User: Here are a target, a cupin domain-containing protein, and an 81-residue minibinder.

Target: MQIVEKAGTHGSFKGDAKIFSGEVKVEMMFKANEWRNFSGGLVEFSKGARSAWHTHPKGQTLIVTEGEIITKAEGQKAIIAKKGDVISCPVGVKHFHGASDTSAGAHIALTSEINGKNVEWLELVSDEEYEKALKEARN

Starting binder: DSEELEREIREAIEELEEAMENGDLNELDNAHFQATQFASYVNYYIRKNPDVSEEFREAARRFEEVIKEAKEEIKRRRRRQ

Structure prediction before any mutation:
């Protein structure tokens, strides 16, 4: 049976400081279920905010919905993605995402899971690493 | 440090148990989701700090058990809808 999951009815919460730097809001959109092995969330970053480094055991797809999102995979050049862009995060690739240092940004995260796990959180991204990534993305 | 994180794990267990007893389905779903994110961090912490106490490890194992219980409770409530 088709179901419409109304915006704003699943609640939201502040991103945990152990896994996000700066102010981050996460709004639940939908969860994985018996026929869909991925969840959806809206992630809103204040300027300068970003996730910790992390991996996804079954990958993740991000769709930028507002502003700009800096994205960096380990060993690759950081990139700034803009509204409408899609960021594909393959299985096991260490990466992080965040807003730019000058403005807020937001994206939808479609995150696949296996055995109830969809993420492996790692270390926070230092101010120095973040600033270096911004320089990379702008050059 | 490990002692502070162990207290945080025990608080997270209590919060999730409270959501199962007194929360509606949406509140329980959100508490369960947040618990799974925190559990991922706890597992990372143990990998980086293999010398954590047995009490710490036991709290982490109990947390995983309560997360599993919450998932089953969510499934039960959805079957009644």
């Amino acid at each position: 049976m088709q179901i419409v999951e109304k915006a704003g009815t699943h609640g939201s919460f502040k991103g945990d400081a152990k896994i996000f730097s700066g102010e981050v809001k996460v709004e639940m959109m939908f969860k994985a279920n018996e026929w869909r092995n991925f969840s959806g969330g809206l992630v809103e970053f204040s300027k300068g905010a970003r996730s910790a480094w992390h991996t996804h055991p079954k990958g993740q797809t991000l769709i930028v919905t507002e502003g700009e999102i800096i994205t960096k995979a380990e060993g690759q050049k950081a990139i700034i993605a803009k509204k409408g862009d899609v960021i594909s995060c393959p299985v096991g690739v260490k990466h992080f995402h965040g807003a730019s240092d000058t403005s807020a940004g937001a994206h939808i995260a479609l995150t696949s899971e296996i055995n109830g796990k969809n993420v492996e959180w790692l270390e926070l991204v230092s101010d120095e690493e973040y600033e270096k990534a911004l320089k990379e993305a702008r050059n | 440090d490990s002692e502070e994180l162990e207290r945080e794990i025990r608080e997270a267990i209590e919060e999730l148990e409270e959501a199962m007893e007194n929360g509606d389905l949406n509140e329980l779903d959100n508490a369960h989701f947040q618990a799974t994110q925190f559990a991922s961090y706890v597992n990372y912490y143990i990998r980086k700090n293999p010398d954590v106490s047995e009490e710490f490890r036991e709290a982490a194992r109990r947390f995983e058990e309560v997360i599993k219980e919450a998932k089953e409770e969510i499934k039960r409530r959805r079957r009644r809808q």

How does the starting design sit?

Reply: All the structures and outcomes here are model predictions, and none comes from an experiment.

The binder lies mainly along its second helix. At one end, its Asn26 and Asn30 hydrogen-bond to the target backbone at Thr9 and His10, and its Asp29 forms a salt bridge with target Lys31. In the middle, binder Phe33 rests on target Phe13 and Met28, with binder Gln34 also against Phe13. Binder Gln37 hydrogen-bonds to target Trp121, and binder Ser40 to the backbone of Val119 and Trp121.

The binder's Phe38 and Tyr41 lean on target Lys18, Tyr41 also reaching Ile19. Binder Tyr44 covers target Trp121 and Leu122, and binder Arg47 pairs with target Glu120. From the first helix, Leu5 touches target Lys18 and Glu8 forms a salt bridge with it.

User: Each round alters the working design, the best so far. What does E8L+D29S+H32Q+F38Y do to the binder?

Reply: The calculation strongly disfavors it and gives no reliable placement. Glu8 and Asp29 lose the charges that paired with target Lys18 and Lys31. His32 only grazed target Lys31, and Phe38, which lay against Lys18, gains a hydroxyl. Losing the salt bridges may matter, but no swap can be singled out.

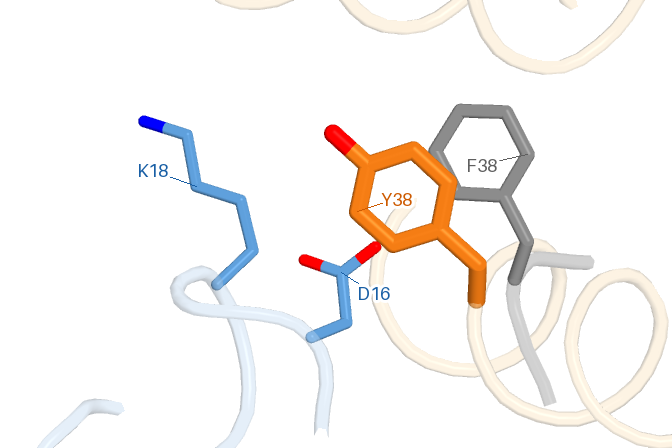
F38Y near target Asp16 and Lys18, with the old side chain in gray, the new one in orange and target residues in blue. Throughout, dashed lines are the polar contacts of just the one model drawn; a bond that most other predictions lack is treated as absent in the text.

User: And Q34H alone?

Reply: It is disfavored by the calculation. Gln34, on the second helix, rested against target Phe13, whereas with histidine the binding arrangement becomes uncertain. Perhaps a rigid ring fits there less easily than a flexible chain.

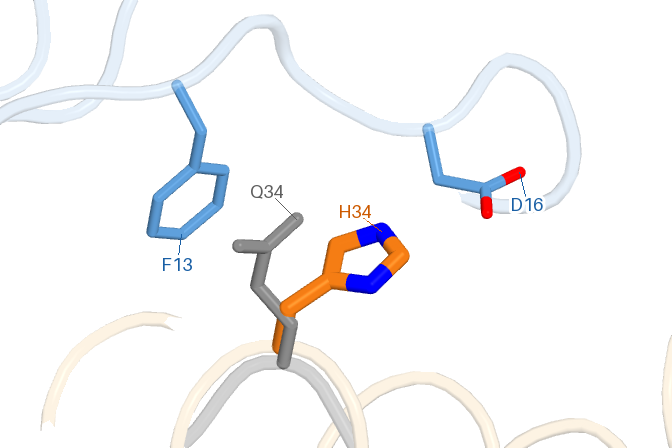
Q34H beside target Phe13 and Asp16.

User: What about D29E?

Reply: The calculation is indifferent to it. The longer Glu29 still touches target Lys31 but drops the salt bridge, which suggests that this charge pair contributes little. The working design keeps Asp29.

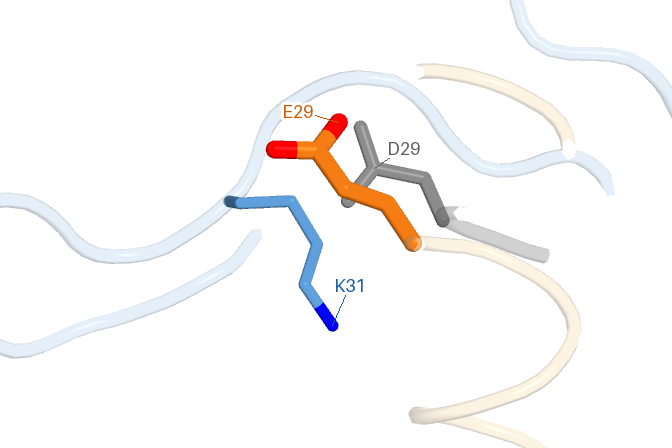
D29E next to target Lys31.

User: How does Q34M+F38E+S40H+Y41D fare?

Reply: It is heavily disfavored, with no dependable pose. Acids replace the rings that lay on target Lys18 and Ile19, a bulky histidine replaces the serine bonded to the target backbone, and methionine takes over the position facing target Phe13. An acid might seem a natural partner for lysine, but lysine's long hydrocarbon stem also makes a good surface for rings. Losing that packing is one possible cause.

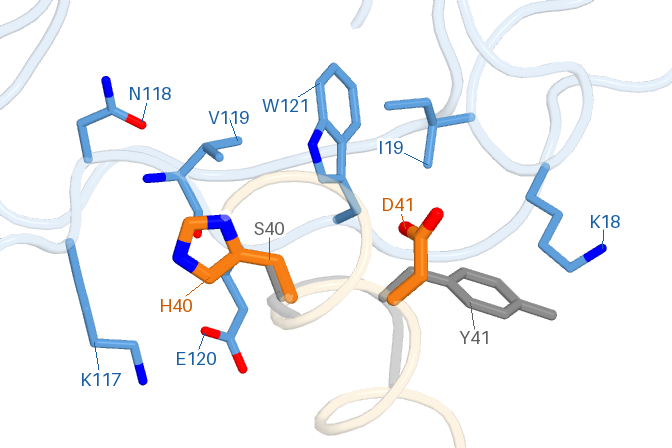
S40H and Y41D, overlaid on the earlier design's pose, near target Lys18, Ile19, Val119 and Trp121.

User: What happens with E8N+F33L+Q34R+S40K?

Reply: The calculation disfavors this set and cannot place the binder with confidence. Asn8 lacks the charge for target Lys18, and Leu33 offers target Phe13 and Met28 less surface. Long, positive side chains replace Gln34, beside target Phe13, and Ser40, against the target backbone. Any of these could contribute.

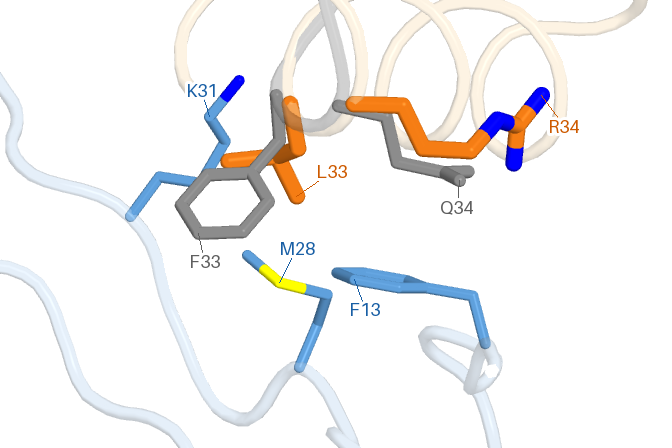
F33L and Q34R, superimposed on the earlier design's pose, with target Phe13, Met28 and Lys31.

User: And E8N+Q37L+Y44Q+R47G?

Reply: That combination is strongly disfavored, and its docking is unresolved. It removes the charges that paired with target Lys18 and Glu120, the amide that bonded to target Trp121, and the ring over Trp121 and Leu122. Glycine also tends to loosen a helix, so the cost may be spread widely.

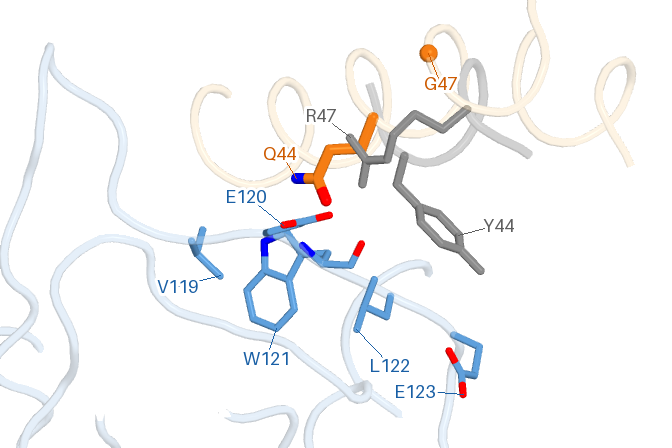
Y44Q and R47G along target residues Val119 to Glu123.

User: What does E8K+Q37K+F38H+Y41E give?

Reply: Here the calculation disfavors the variant by a wide margin, leaving no trustworthy pose. Binder Lys8 would bring a like charge toward target Lys18, while His38 and Glu41 offer that lysine more polar neighbors than the original rings. Lysine also displaces the Gln37 amide that bonded to target Trp121. Their separate effects are unknown.

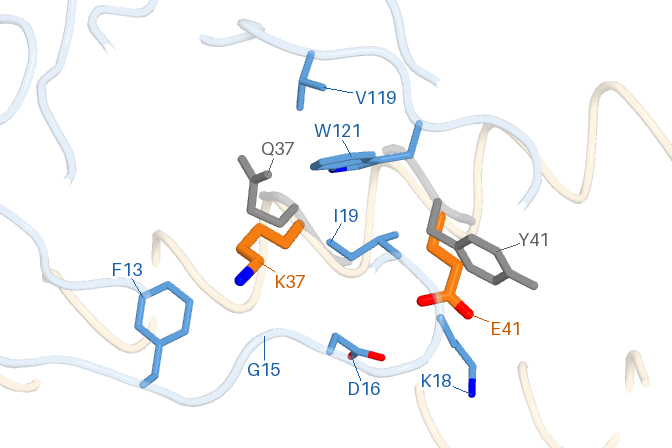
Q37K and Y41E, placed on the earlier design's pose, near target Lys18, Ile19 and Trp121.

User: How about N30L?

Reply: It is neither favored nor disfavored. Asn30 hydrogen-bonded to the backbone of target His10, while leucine instead nestles against target Ser12, Phe13 and Met28. The new packing seems to offset the lost bond. Asn30 stays.

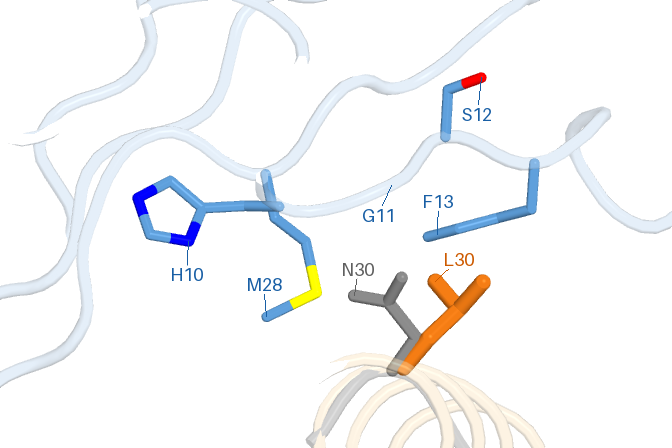
N30L with target His10, Ser12, Phe13 and Met28.

User: What about K71Y?

Reply: The calculation strongly favors it, and it enters the working design. Lys71, on the third helix, had no lasting contact, but tyrosine lies against target Asn115 and Gly116. Glycine leaves its backbone exposed, which plausibly suits a flat ring.

Other contacts shift too. Binder His32 settles on target Gly116, binder Glu64 pairs with target Lys117, and binder Asn30 hydrogen-bonds to target Lys31. Binder Leu5 leaves target Lys18, and binder Asn26 loses its bond to the target Thr9 backbone. The gain probably comes from engaging this target loop more broadly.

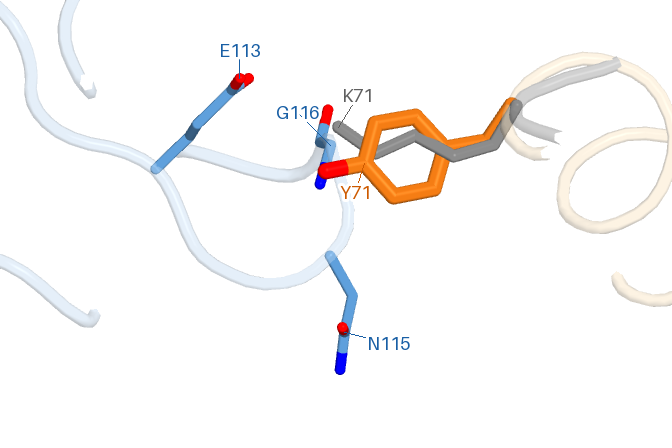
K71Y near target Glu113, Asn115 and Gly116, with the old binder overlaid on the new pose.

User: On that design, what does E8D+E21R+N26H+T36N do?

Reply: It is sharply disfavored by the calculation. Asp8 keeps the salt bridge to target Lys18, and position 21 stays out of contact. His26 presses on target His10, and Asn36 hydrogen-bonds to target Lys117 and the Gly116 backbone, where their predecessors only brushed the surface. Binder Leu5 returns to target Lys18, but binder His32 leaves Gly116 and binder Asn30 loses its bond to Lys31. Those losses may count, though the contacts do not clearly explain so large a drop.

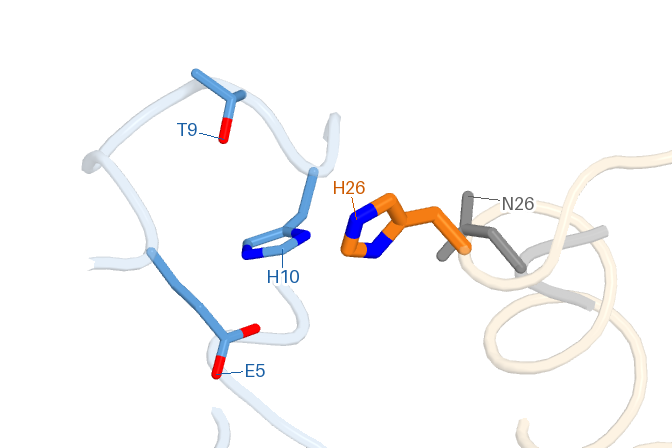
N26H near target Glu5, Thr9 and His10.

User: And F33Y?

Reply: The calculation rates it about even. Tyrosine sits on target Phe13 and Met28 just as phenylalanine does, so the ring appears to do the work and the hydroxyl is merely tolerated. Phe33 remains.

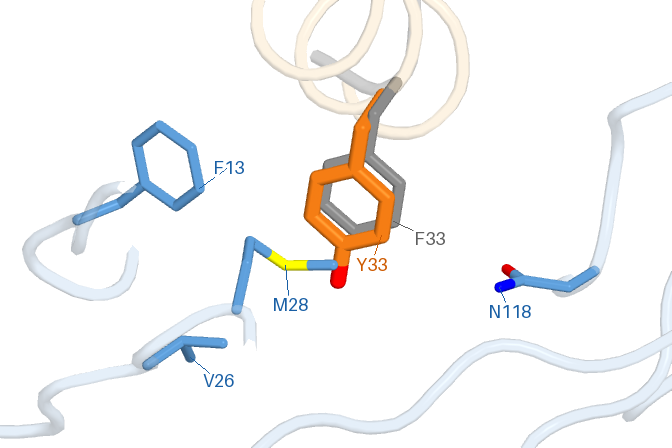
F33Y among target Phe13, Val26, Met28 and Asn118.

User: What comes of S40N?

Reply: This swap is strongly disfavored. Ser40 hydrogen-bonded to the backbone of target Val119 and Trp121, and with asparagine no convincing pose emerges. An amide can hydrogen-bond too, so the likely trouble is size or geometry this close to the target's main chain. That would also fit the earlier histidine and lysine variants, though they carried other swaps.

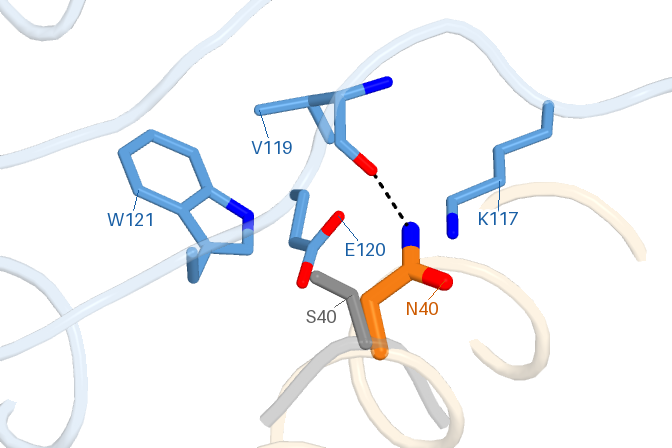
S40N beside target Lys117, Val119, Glu120 and Trp121.

User: How does I67F do?

Reply: The calculation disfavors it. Ile67, on the third helix, only skimmed target Lys117. Phenylalanine lies against both Gly116 and Lys117, and binder Thr36 gains a bond to the Gly116 backbone. These contacts do not explain the result, but they show that touching more of the target need not improve a design.

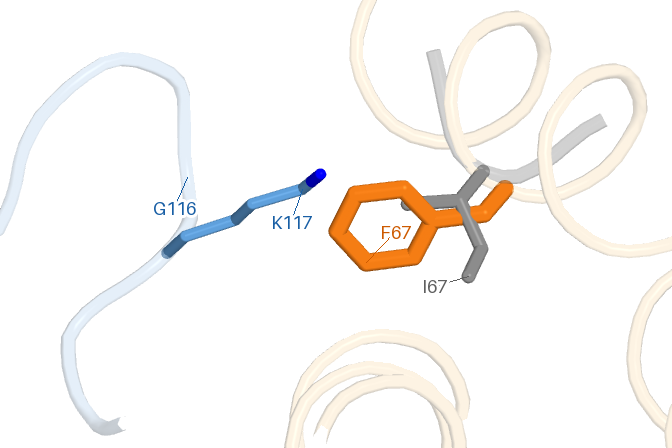
I67F with target Gly116 and Lys117.

User: What about F33L+Q37S+R78Q+R79E?

Reply: Together they are disfavored. Leu33 keeps target Met28 but loses Phe13, and the shorter Ser37 bonds to target Trp121 without reaching Asn118, as Gln37 does in the working design. On the third helix, Gln78 lacks arginine's bond to the target Ala32 backbone, and Glu79 loses a faint contact with target Glu34. A thinner central interface is a plausible cause, though no swap is isolated.

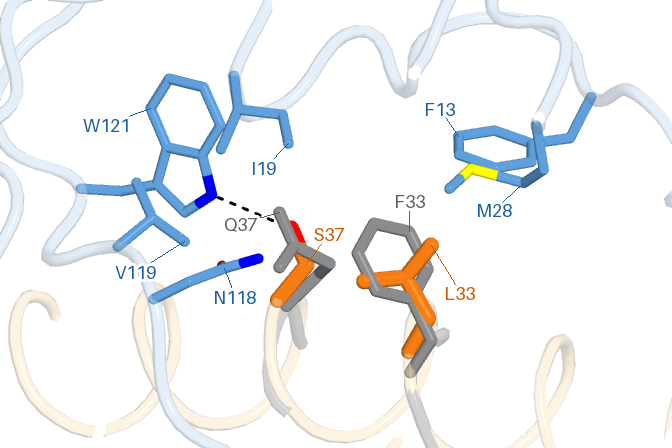
F33L and Q37S near target Phe13, Met28, Asn118 and Trp121.

User: And Q34L+Y44L+I67R+R79M?

Reply: This group is disfavored by the calculation. Leu34 still meets target Phe13, and Met79 makes firmer contact with target Glu34. However, Leu44 touches only target Leu122, where tyrosine also reached Glu123, and Arg67 holds no contact.

Elsewhere, binder Gln37 loses its bond to target Trp121, Ser40 its bond to the Val119 backbone, and Tyr41 its hold on Ile19. Those same binder residues 37 and 40 now lean on target Ile19 and Trp121, and binder Asn26 bonds to target Lys31, but this apparently does not compensate.

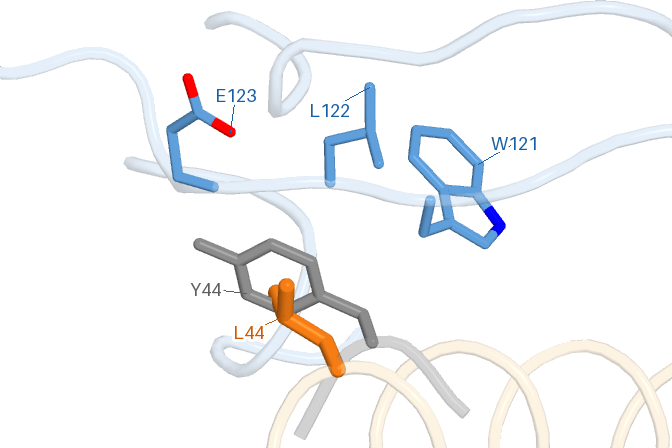
Y44L beside target Trp121, Leu122 and Glu123.

User: What does E8D do by itself?

Reply: The calculation disfavors it. Glu8 forms a salt bridge with target Lys18, which the shorter aspartate hardly reaches here. Aspartate did keep that bridge in an earlier combination, so glutamate's length probably makes the pairing easier without being essential. Aspartate's weaker preference for helices may also matter.

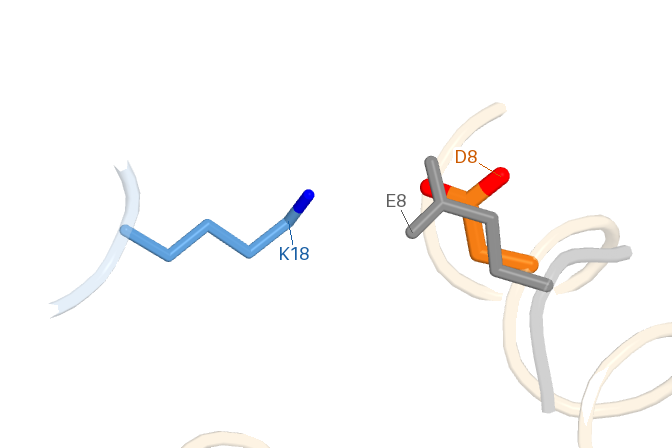
E8D opposite target Lys18.

User: How does D29E+D51G+K75R+R78Q fare?

Reply: It is favored by the calculation, and all four swaps join the working design. Glu29 touches target Lys31 as aspartate did, and loop position 51 remains out of contact. Where Lys75 only grazed target Glu34, arginine lies along target Asn33 and Glu34 and forms a salt bridge with Glu113. Gln78 keeps the bond to the target Ala32 backbone and adds contact with Asn33.

Binder Arg79 now pairs with target Glu34, and binder Asn26 bonds to the target His10 backbone. A better match between the third helix and these acidic loops is a reasonable explanation, but no single swap can take the credit.

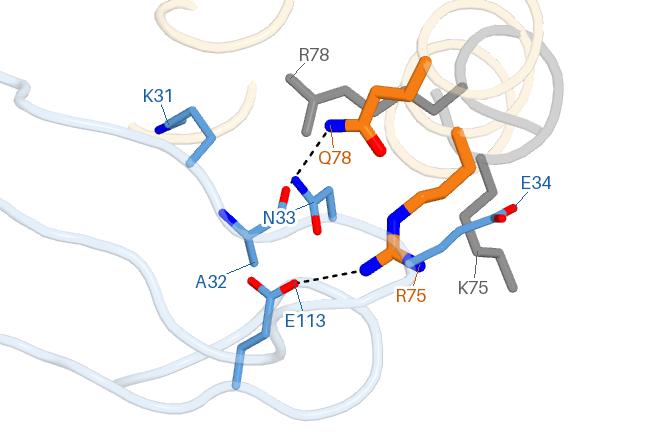
R78Q and K75R near target Ala32, Asn33, Glu34 and Glu113.

User: Which design comes out best overall?

Reply: The one carrying D29E+D51G+K71Y+K75R+R78Q. The calculation strongly favors it over the start and predicts its interface with confidence.

Final binder: DSEELEREIREAIEELEEAMENGDLNELENAHFQATQFASYVNYYIRKNPGVSEEFREAARRFEEVIKEAYEEIRRRQRRQ

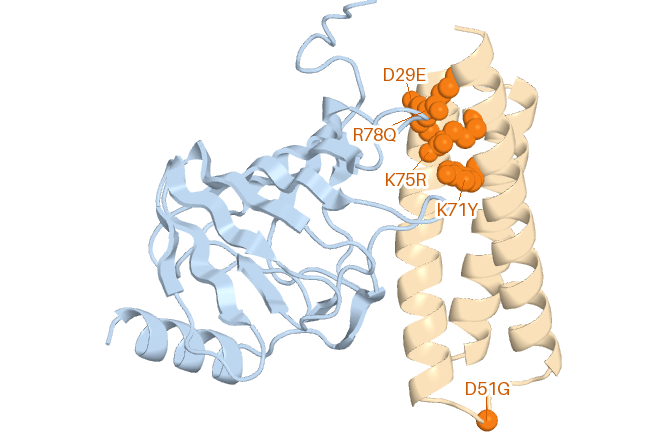
The whole final complex, with the target in pale blue, the binder in pale orange and side chains that differ from the start as orange spheres.

User: So what does this target want from a binder?

Reply: On the binder's second helix, the predictions favor a small serine at 40 against the target's Val119 and Trp121 backbone, and phenylalanine or tyrosine at 33 over target Phe13 and Met28. They prefer glutamine to histidine at 34. Gln37 and the rings at 38, 41 and 44 also carry the modelled interface, though they were only changed in groups. Positions 29 and 30 tolerate some variation.

On the first helix, they favor glutamate at 8, facing target Lys18. On the third, the clearest gain is tyrosine at 71 against target Asn115 and Gly116. Arg75 and Gln78 are favored as part of a set, with binder Arg75 and Arg79 meeting target Glu113 and Glu34.

The predictions argue against enlarging Ser40, shortening Glu8, putting phenylalanine at 67, or stripping several of the second helix's rings and hydrogen bonds at once.